# Side-chain swaps in a minibinder directed at ribosomal protein bS18

The target was small ribosomal subunit protein bS18.

Target sequence: MTNQNQSQTQTTQTVEKVSSRQKKKKRVCSFCVERIYDIDYKDVNRLKKFLTERGKIMPRRTTGNCARHQRQLTRAIKRARILALLPFIVE

Starting minibinder: QSLADRLSDEFEAMVREAVKSSIEGKREILAQIQSLYAEVAGIAEDVERRAGDDEELQLDLEDYRFDLEMIAYVISVMEGVVAAADNQ

In silico complex, binder last:
């Protein structure tokens, strides 16, 4: 009955507003469910779903991704960032 | 933070610096990126020799190969930028 350590992490998430509450139910890797073996960095709309409002990559505990897909997701996002920078190098 | 993540972050930092740099600065950064490519390629070769059927090392190898592809592309772009500047 003395498992009070788990309750202390809830307070910071109330700021995420109502719209983000719906996403806390997902604990399964959506890429595995959809049978996506390799994450496509060109699928920008899918990648955006795994970024915070500030553009940071969400951790596994938030995404629910398996370790393999989380590694691929991280690489896909980093690749997309590099590609977004290249036009400015050419200038 | 894994080695692959650190090398990827270092690469991104170099690219961001190149955006802000003069042509001469871009030439210097290109040399750094070429050196990074060689370093990552050496690591990938070593991991490939050791990996066998080790799932963790196979995932690491996948990460390094992903990085090498991206680094090579950026090198090609920057070589073009530097060459164009040399022809002016």
């Amino acid at each position: 009955m003395t498992n009070q350590n788990q309750s202390q992490t809830q307070t910071t998430q109330t700021v995420e507003k109502v719209s983000s509450r719906q996403k806390k139910k997902k604990r399964v890797c959506s890429f595995c469910v959809e049978r996506i073996y390799d994450i496509d960095y060109k699928d920008v709309n899918r990648l955006k779903k795994f970024l915070t409002e500030r553009g940071k990559i969400m951790p596994r505990r938030t995404t629910g991704n398996c370790a393999r897909h989380q590694r691929q997701l991280t690489r896909a996002i980093k690749r997309a960032r590099i590609l977004a920078l290249l036009p400015f190098i050419v200038e | 933070q894994s080695l692959a993540d650190r090398l990827s972050d270092e690469f991104e930092a170099m690219v961001r610096e190149a955006v802000k740099s003069s042509i001469e600065g871009k030439r210097e950064i290109l040399a750094q990126i070429q050196s990074l490519y060689a370093e990552v390629a050496g690591i990938a070769e070593d991991v490939e020799r050791r990996a066998g059927d080790d799932e963790e090392l196979q995932l690491d190898l996948e990460d390094y190969r992903f990085d090498l592809e991206m680094i090579a592309y950026v090198i090609s772009v920057m070589e073009g930028v530097v060459a164009a500047a040399d022809n002016q």

All structures and binding effects described here were predicted by computation, and none was measured.

## Helix 3 and the target's arginines and leucines

The first mutant, D60Y/E62H, was predicted to destabilize binding relative to the parent sequence, meaning the best design so far. On binder helix 3, D60 had formed a salt bridge with the target's R71, and E62 another with R68. Y60 only grazed R71, H62 had no stable partner, and the bridges from binder D5 to target K78 and binder E69 to target R79 also disappeared. Removing acids from opposite such a basic surface was the likely cost.

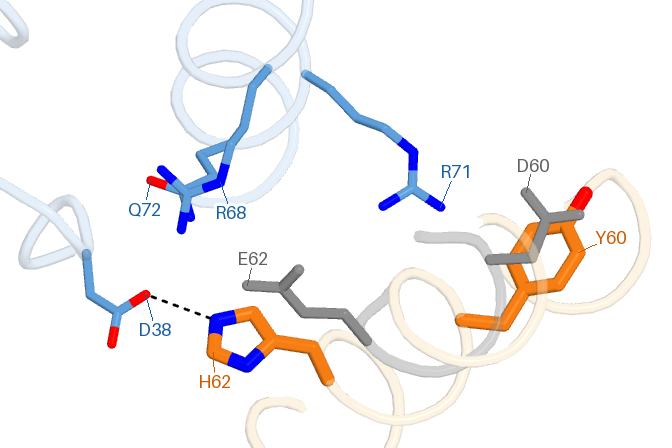
E62H and D60Y near target D38, R68, R71 and Q72, with old side chains in gray, new ones in orange and target residues in blue. Dashes in these pictures mark polar contacts in a single prediction; the text follows the consensus of the predictions, so the two can differ.

With K20A/Y73L, predicted binding improved. Position 20, on helix 1, had no lasting target contact as either residue. On helix 3, Y73 had rested on the target's L83 and L86, whereas L73 touched only L86; binder A18 and V19 also left target I89. A smaller aliphatic side chain may have fitted the leucine surface more comfortably, although the swaps were not separated. Both entered the parent sequence.

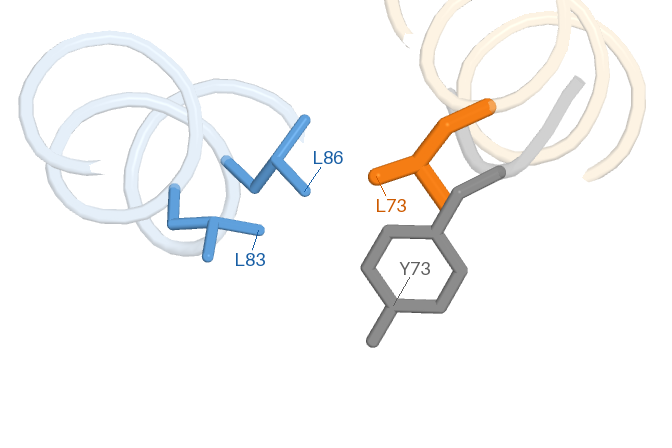
Y73L beside target L83 and L86.

Modelled binding after I33M/E69M was weaker. Position 33, on helix 2, stayed clear of the target, while the swap on helix 3 removed E69's salt bridge with target R79 and left M69 without a partner. Binder F66 also lost target K78. New packing on target L83 and I89 apparently could not make up for the missing charge pair.

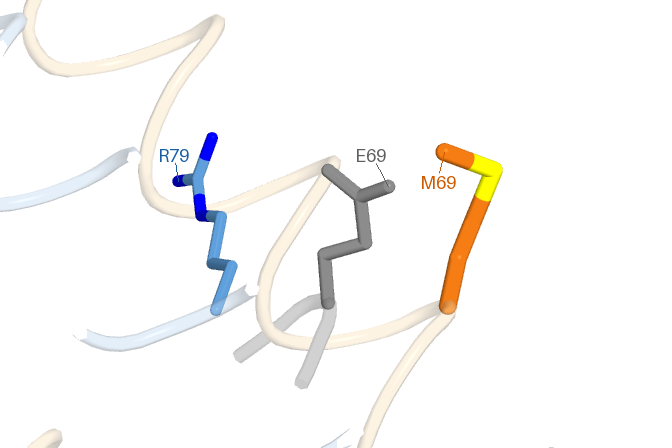
E69M beside target R79.

## Helix 1 and the middle of helix 3

When F11Y/V15L was introduced into helix 1, predicted affinity fell. Y11 lay against the target's I82 as F11 had, and L15 kept the valine's contacts with I82 and L85 while reaching I89. Binder D5, however, lost its bridge to target K78. An added hydroxyl and extra bulk may have disturbed the seating of the helix on this nonpolar patch.

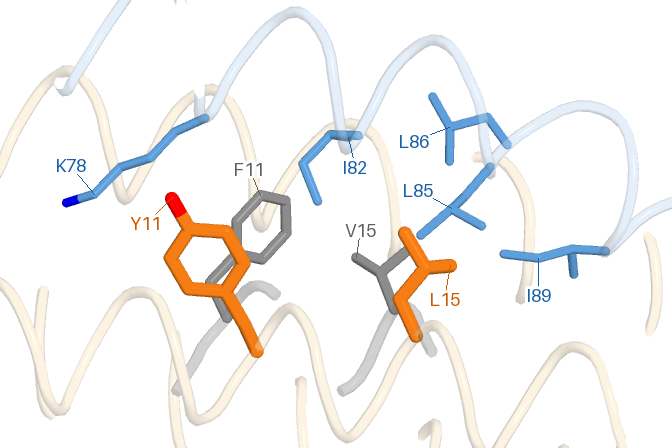
V15L and F11Y with target K78, I82, L85, L86 and I89.

E69M/L73P impaired computed binding. The bridge to target R79 was again lost, and P73 gave up the leucine's packing on target L86. Proline lacks the amide hydrogen needed within a helix, so it may also have distorted helix 3.

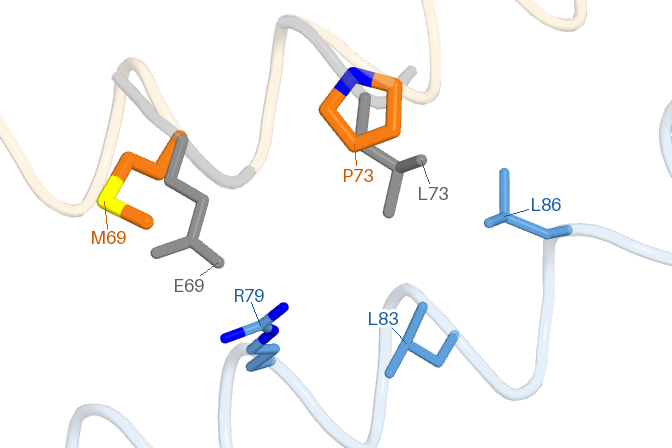
E69M and L73P with target R79, L83 and L86.

In the E62H/V74G mutant, predicted recognition of the target was far poorer. E62, which in this parent sequence paired with target R75, became a histidine with no persistent contact. V74 had brushed target I82 and L86, and G74 brushed only I82. Binder D5 and S8 lost contacts with target K78, and L59 lost its hydrogen bond to R71. Glycine favors helices poorly, so a looser helix 3 may have compounded the loss of charge.

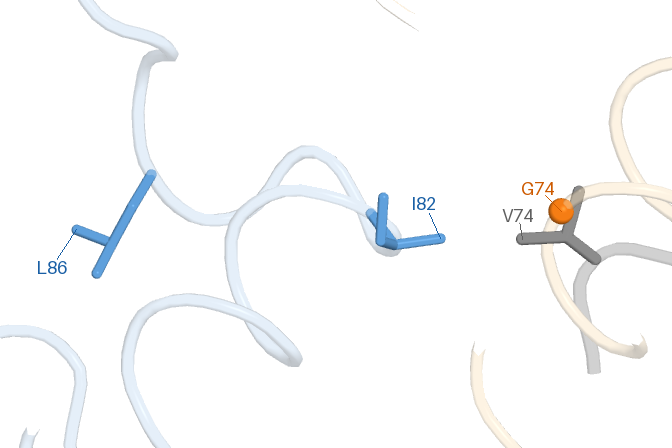
V74G near target I82 and L86.

E12W/F66D was predicted to be strongly destabilizing for binding. E12, on helix 1, had lightly touched the target's R81 and I82, while F66, on helix 3, had lain across R75, K78 and R79. The mutant could not be placed on the target with confidence, so its contacts were unknown. Arginine and lysine have long aliphatic stems that a ring can cover and an aspartate cannot, although the bulky tryptophan may equally have been responsible.

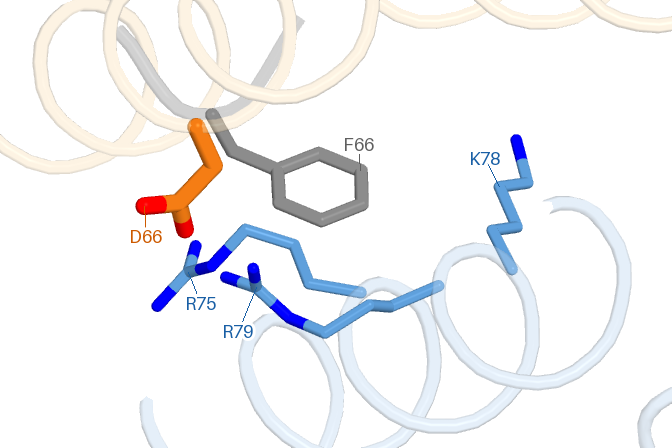
F66D, with the mutant laid onto the earlier design's pose, beside target R75, K78 and R79.

As for S8D/D9N on helix 1, modelled binding worsened. S8 had both packed against target K78 and hydrogen-bonded to it, but D8 kept only the packing. Position 9 exchanged a glancing contact with K78 for one with target K56. K78 lost its bridge to binder D5 and gained one to D67, so the relocated acid seemed to rearrange the lysine's partners without benefit.

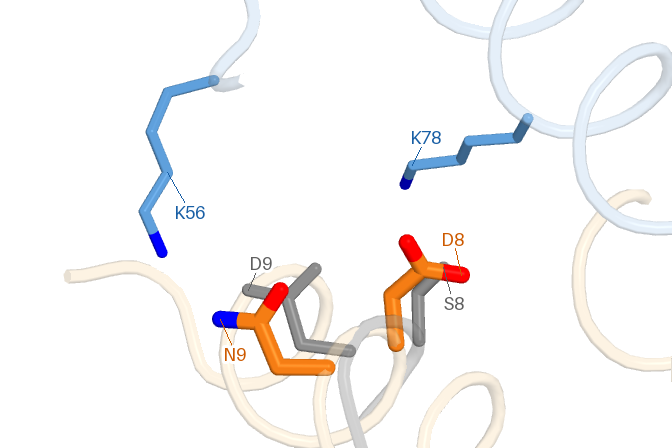
S8D and D9N near target K56 and K78, with the old binder laid onto the new pose.

## The target's nonpolar patch and the neighboring arginines

Predicted binding after L73Y/V74I was much weaker. The restored tyrosine again covered target L83 and L86, and I74 packed against I82 and I89, where the valine had only skimmed I82 and L86. Further nonpolar contacts formed elsewhere, but binder F66 left target K78. Broader contact evidently did not ensure a better fit, and the larger pair may have crowded helix 3.

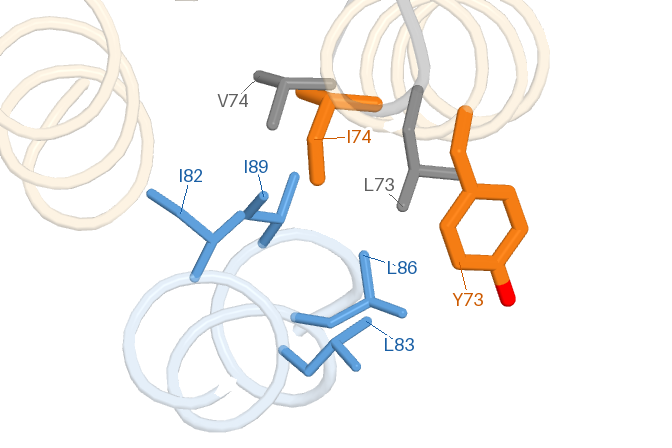
V74I and L73Y with target I82, L83, L86 and I89.

When R16Q/V77I was placed in the binder, computed affinity dropped sharply. On helix 1, R16 had rested on target L85, which the shorter glutamine scarcely reached. On helix 3, I77 met target L86 just as V77 had. These modest contact changes did not account for the size of the loss.

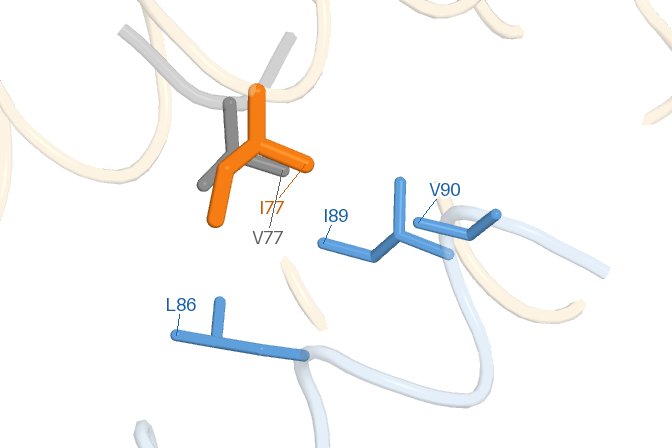
V77I with target L86, I89 and V90.

D63F/L73F greatly impaired predicted binding. D63, on helix 3, had formed salt bridges with the target's R71 and R75; F63 packed against these and Q72 but offered no countercharge. F73 spread onto target L83 as well as L86, while the contacts from binder E69 to target R79 and from F66 to K78 were lost. The added aromatic surface was apparently a poor exchange for the charge pairs.

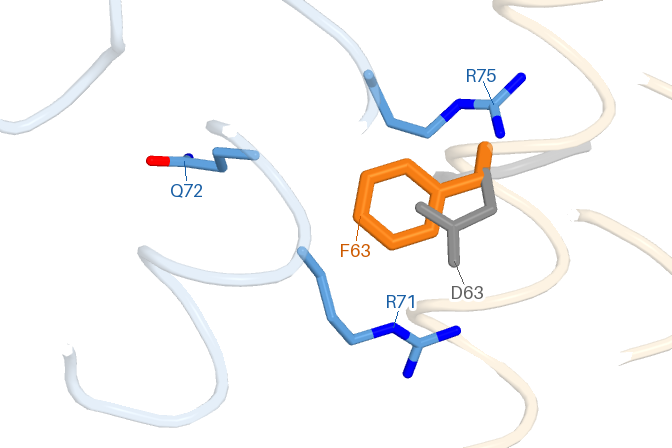
D63F with target R71, Q72 and R75.

In the E69M/L73F mutant, modelled recognition was far poorer. M69 again failed to engage target R79, F73 touched L86 as the leucine had, and binder F66 lost target K78. E69M had been less costly when paired with I33M or even L73P, which suggested that the ring at position 73 carried a penalty of its own.

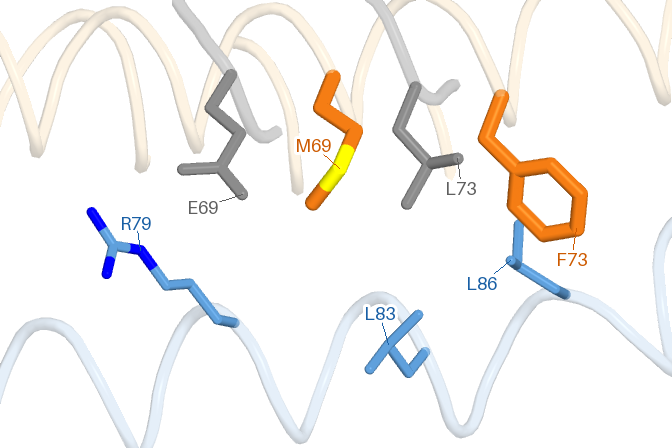
L73F and E69M with target R79, L83 and L86.

E12D/D63P was computed to destabilize binding severely. The shorter D12 lost the glutamate's slight contact with target R81 and I82, and P63 lost the bridges to R71 and R75. Binder D5 and S8 also gave up contacts with target K78, and L59 its hydrogen bond to R71. Proline probably disturbed helix 3 in addition to removing a well-placed acid.

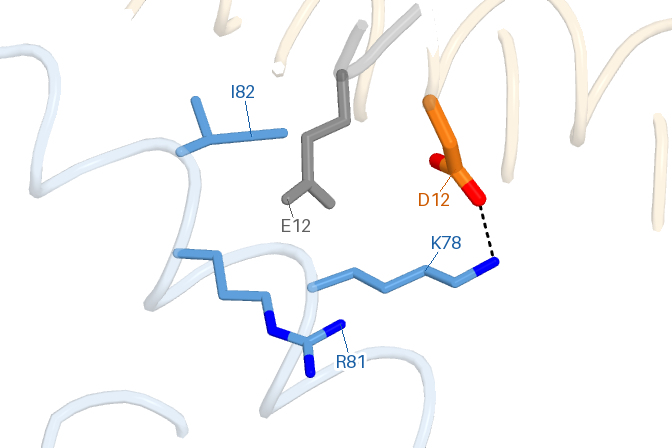
E12D near target K78, R81 and I82.

## Along helix 3 and the flanks of the interface

With E69Y/V81N, predicted binding declined. Y69 abandoned the bridge to target R79 and merely grazed target Y41. Near the end of helix 3, V81 had packed on the target's I89 and V90, whereas N81 hydrogen-bonded to the backbone of I89. Binder L59 also detached from target R71. The new hydrogen bond and some added packing elsewhere seemingly did not repay these losses.

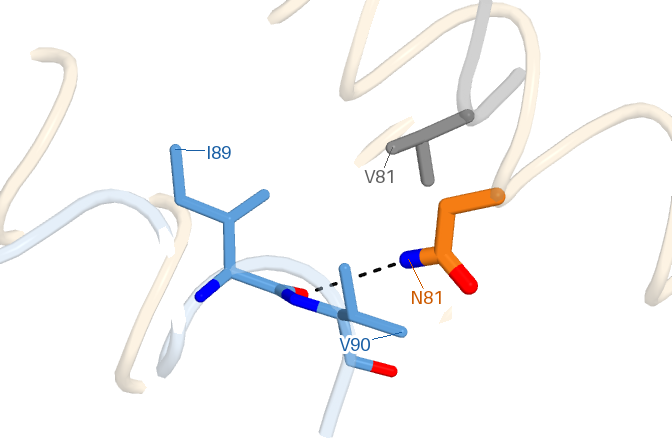
V81N beside target I89 and V90.

Expected binding after E55K/E62R, both on helix 3, was far weaker. Position 55 had no regular target contact before or after. R62 replaced the bridge to target R75 with one to D38, but lay close to the like-charged R68, and binder F66 came away from target R75 and K78. Repulsion in this basic region was a plausible cause.

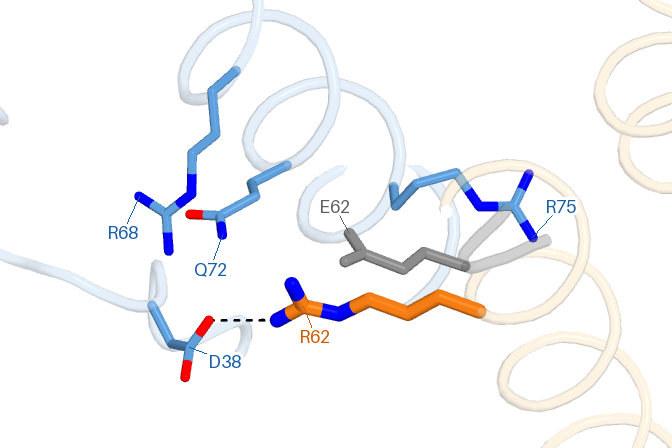
E62R with target D38, R68, Q72 and R75.

When M70E/L73F was introduced into helix 3, predicted affinity fell steeply. E70 packed on target R79 and I82 as M70 had, but formed no salt bridge, and F73 stayed on L86. Binder E69 lost its own bridge to R79, F66 lost K78, and L59 lost its hydrogen bond to R71. A carboxylate against isoleucine was probably unfavorable, though the accompanying phenylalanine prevented a clean attribution.

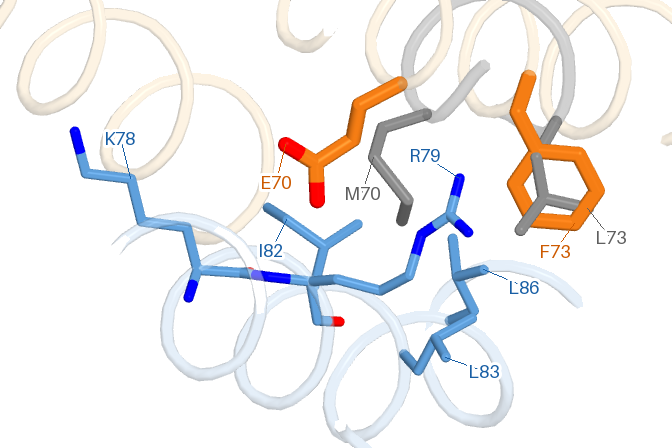
M70E and L73F with target K78, R79, I82, L83 and L86.

E45D/L59E left computed binding about the same. Position 45, on helix 2, remained out of contact. On helix 3, E59 kept both the leucine's packing and its backbone hydrogen bond with target R71, perhaps because neither required a leucine side chain. The swaps were not retained.

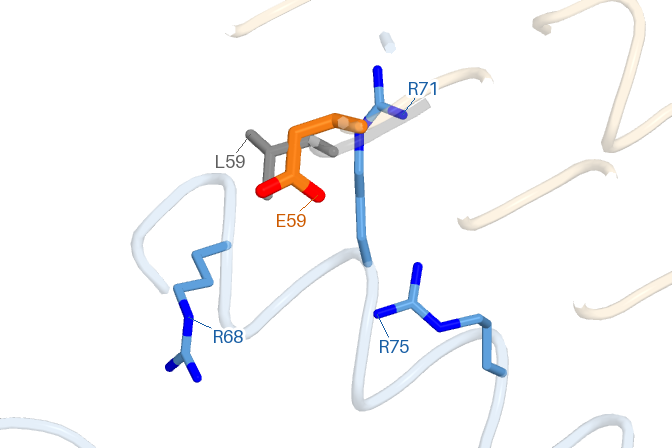
L59E with target R68, R71 and R75.

In the D67N/S76R mutant, predicted recognition was better. Neither of these helix 3 positions held a steady contact with the target, before or after, so the contacts did not explain the gain. An indirect effect on the helix was possible, since arginine favors helices more than serine does, but neither swap was tested alone. Both joined the parent sequence.

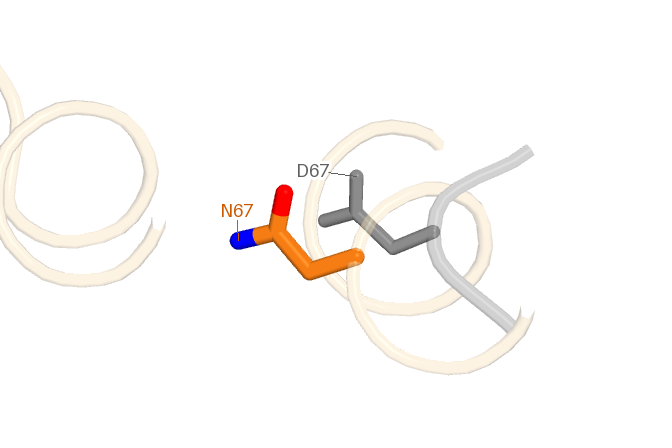
D67N, with no target residue close enough to be drawn.

V19W/K26L was predicted to destabilize binding. V19, on helix 1, had packed against target L85 and F88, and K26, on helix 2, against I89; neither replacement kept a stable contact. The binder shifted, with V15 and R16 losing their packing on target L85, while E12 reached F88 and R16 hydrogen-bonded to the backbone of I89. Tryptophan may have been too large for the valine's place. The parent sequence stood unchanged.

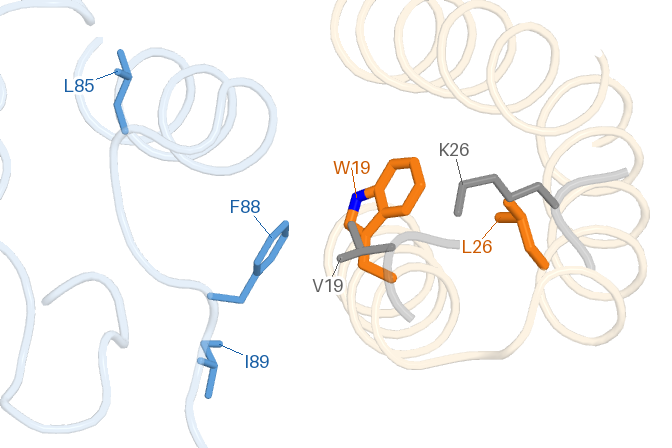
V19W and K26L with target L85, F88 and I89.

## The interface as a whole

The best design carried K20A/Y73L and D67N/S76R. It was predicted to bind far better than the starting design, and its interface was modelled with confidence.

Final sequence: QSLADRLSDEFEAMVREAVASSIEGKREILAQIQSLYAEVAGIAEDVERRAGDDEELQLDLEDYRFNLEMIALVIRVMEGVVAAADNQ

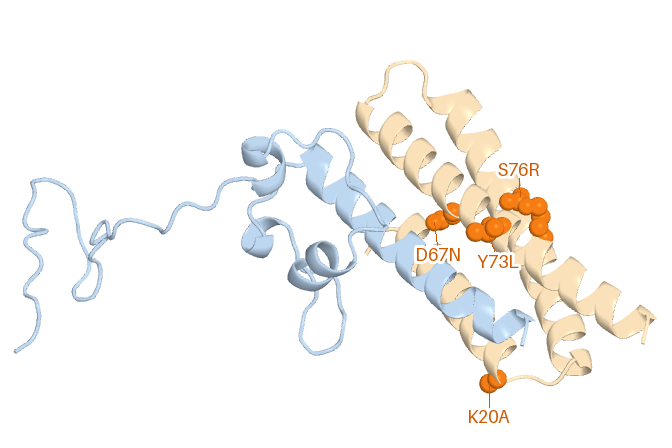
The whole final complex, with the target in pale blue, the binder in pale orange and side chains that differ from the start as orange spheres.

Because swaps came in pairs, the preferences of single positions remained inferences. Against the target's basic helical surface, the predictions favored binder acids: D5 facing K78, E12 facing R81, E62 facing R71 and R75, D63 facing R71, and E69 facing R79. Every mutant that replaced E62, D63 or E69 fared worse. They also favored a small hydrogen-bonding S8 beside target K78, an aromatic F66 across the stems of R75, K78 and R79, and a nonpolar M70 against R79 and I82. Position 59 tolerated either leucine or glutamate.

Against the target's nonpolar patch, the predictions favored F11 on I82 and compact aliphatic residues elsewhere: V15 and V19 around L85, L73 and V77 on L86, and V81 on I89 and V90. The long side chains of binder R16 and K26 supplied further packing on target L85 and I89. The changes the predictions argued against were aromatic rings at binder position 73, extra bulk facing this patch, proline or glycine within helix 3, and neutralized or reversed charges opposite the target's arginines.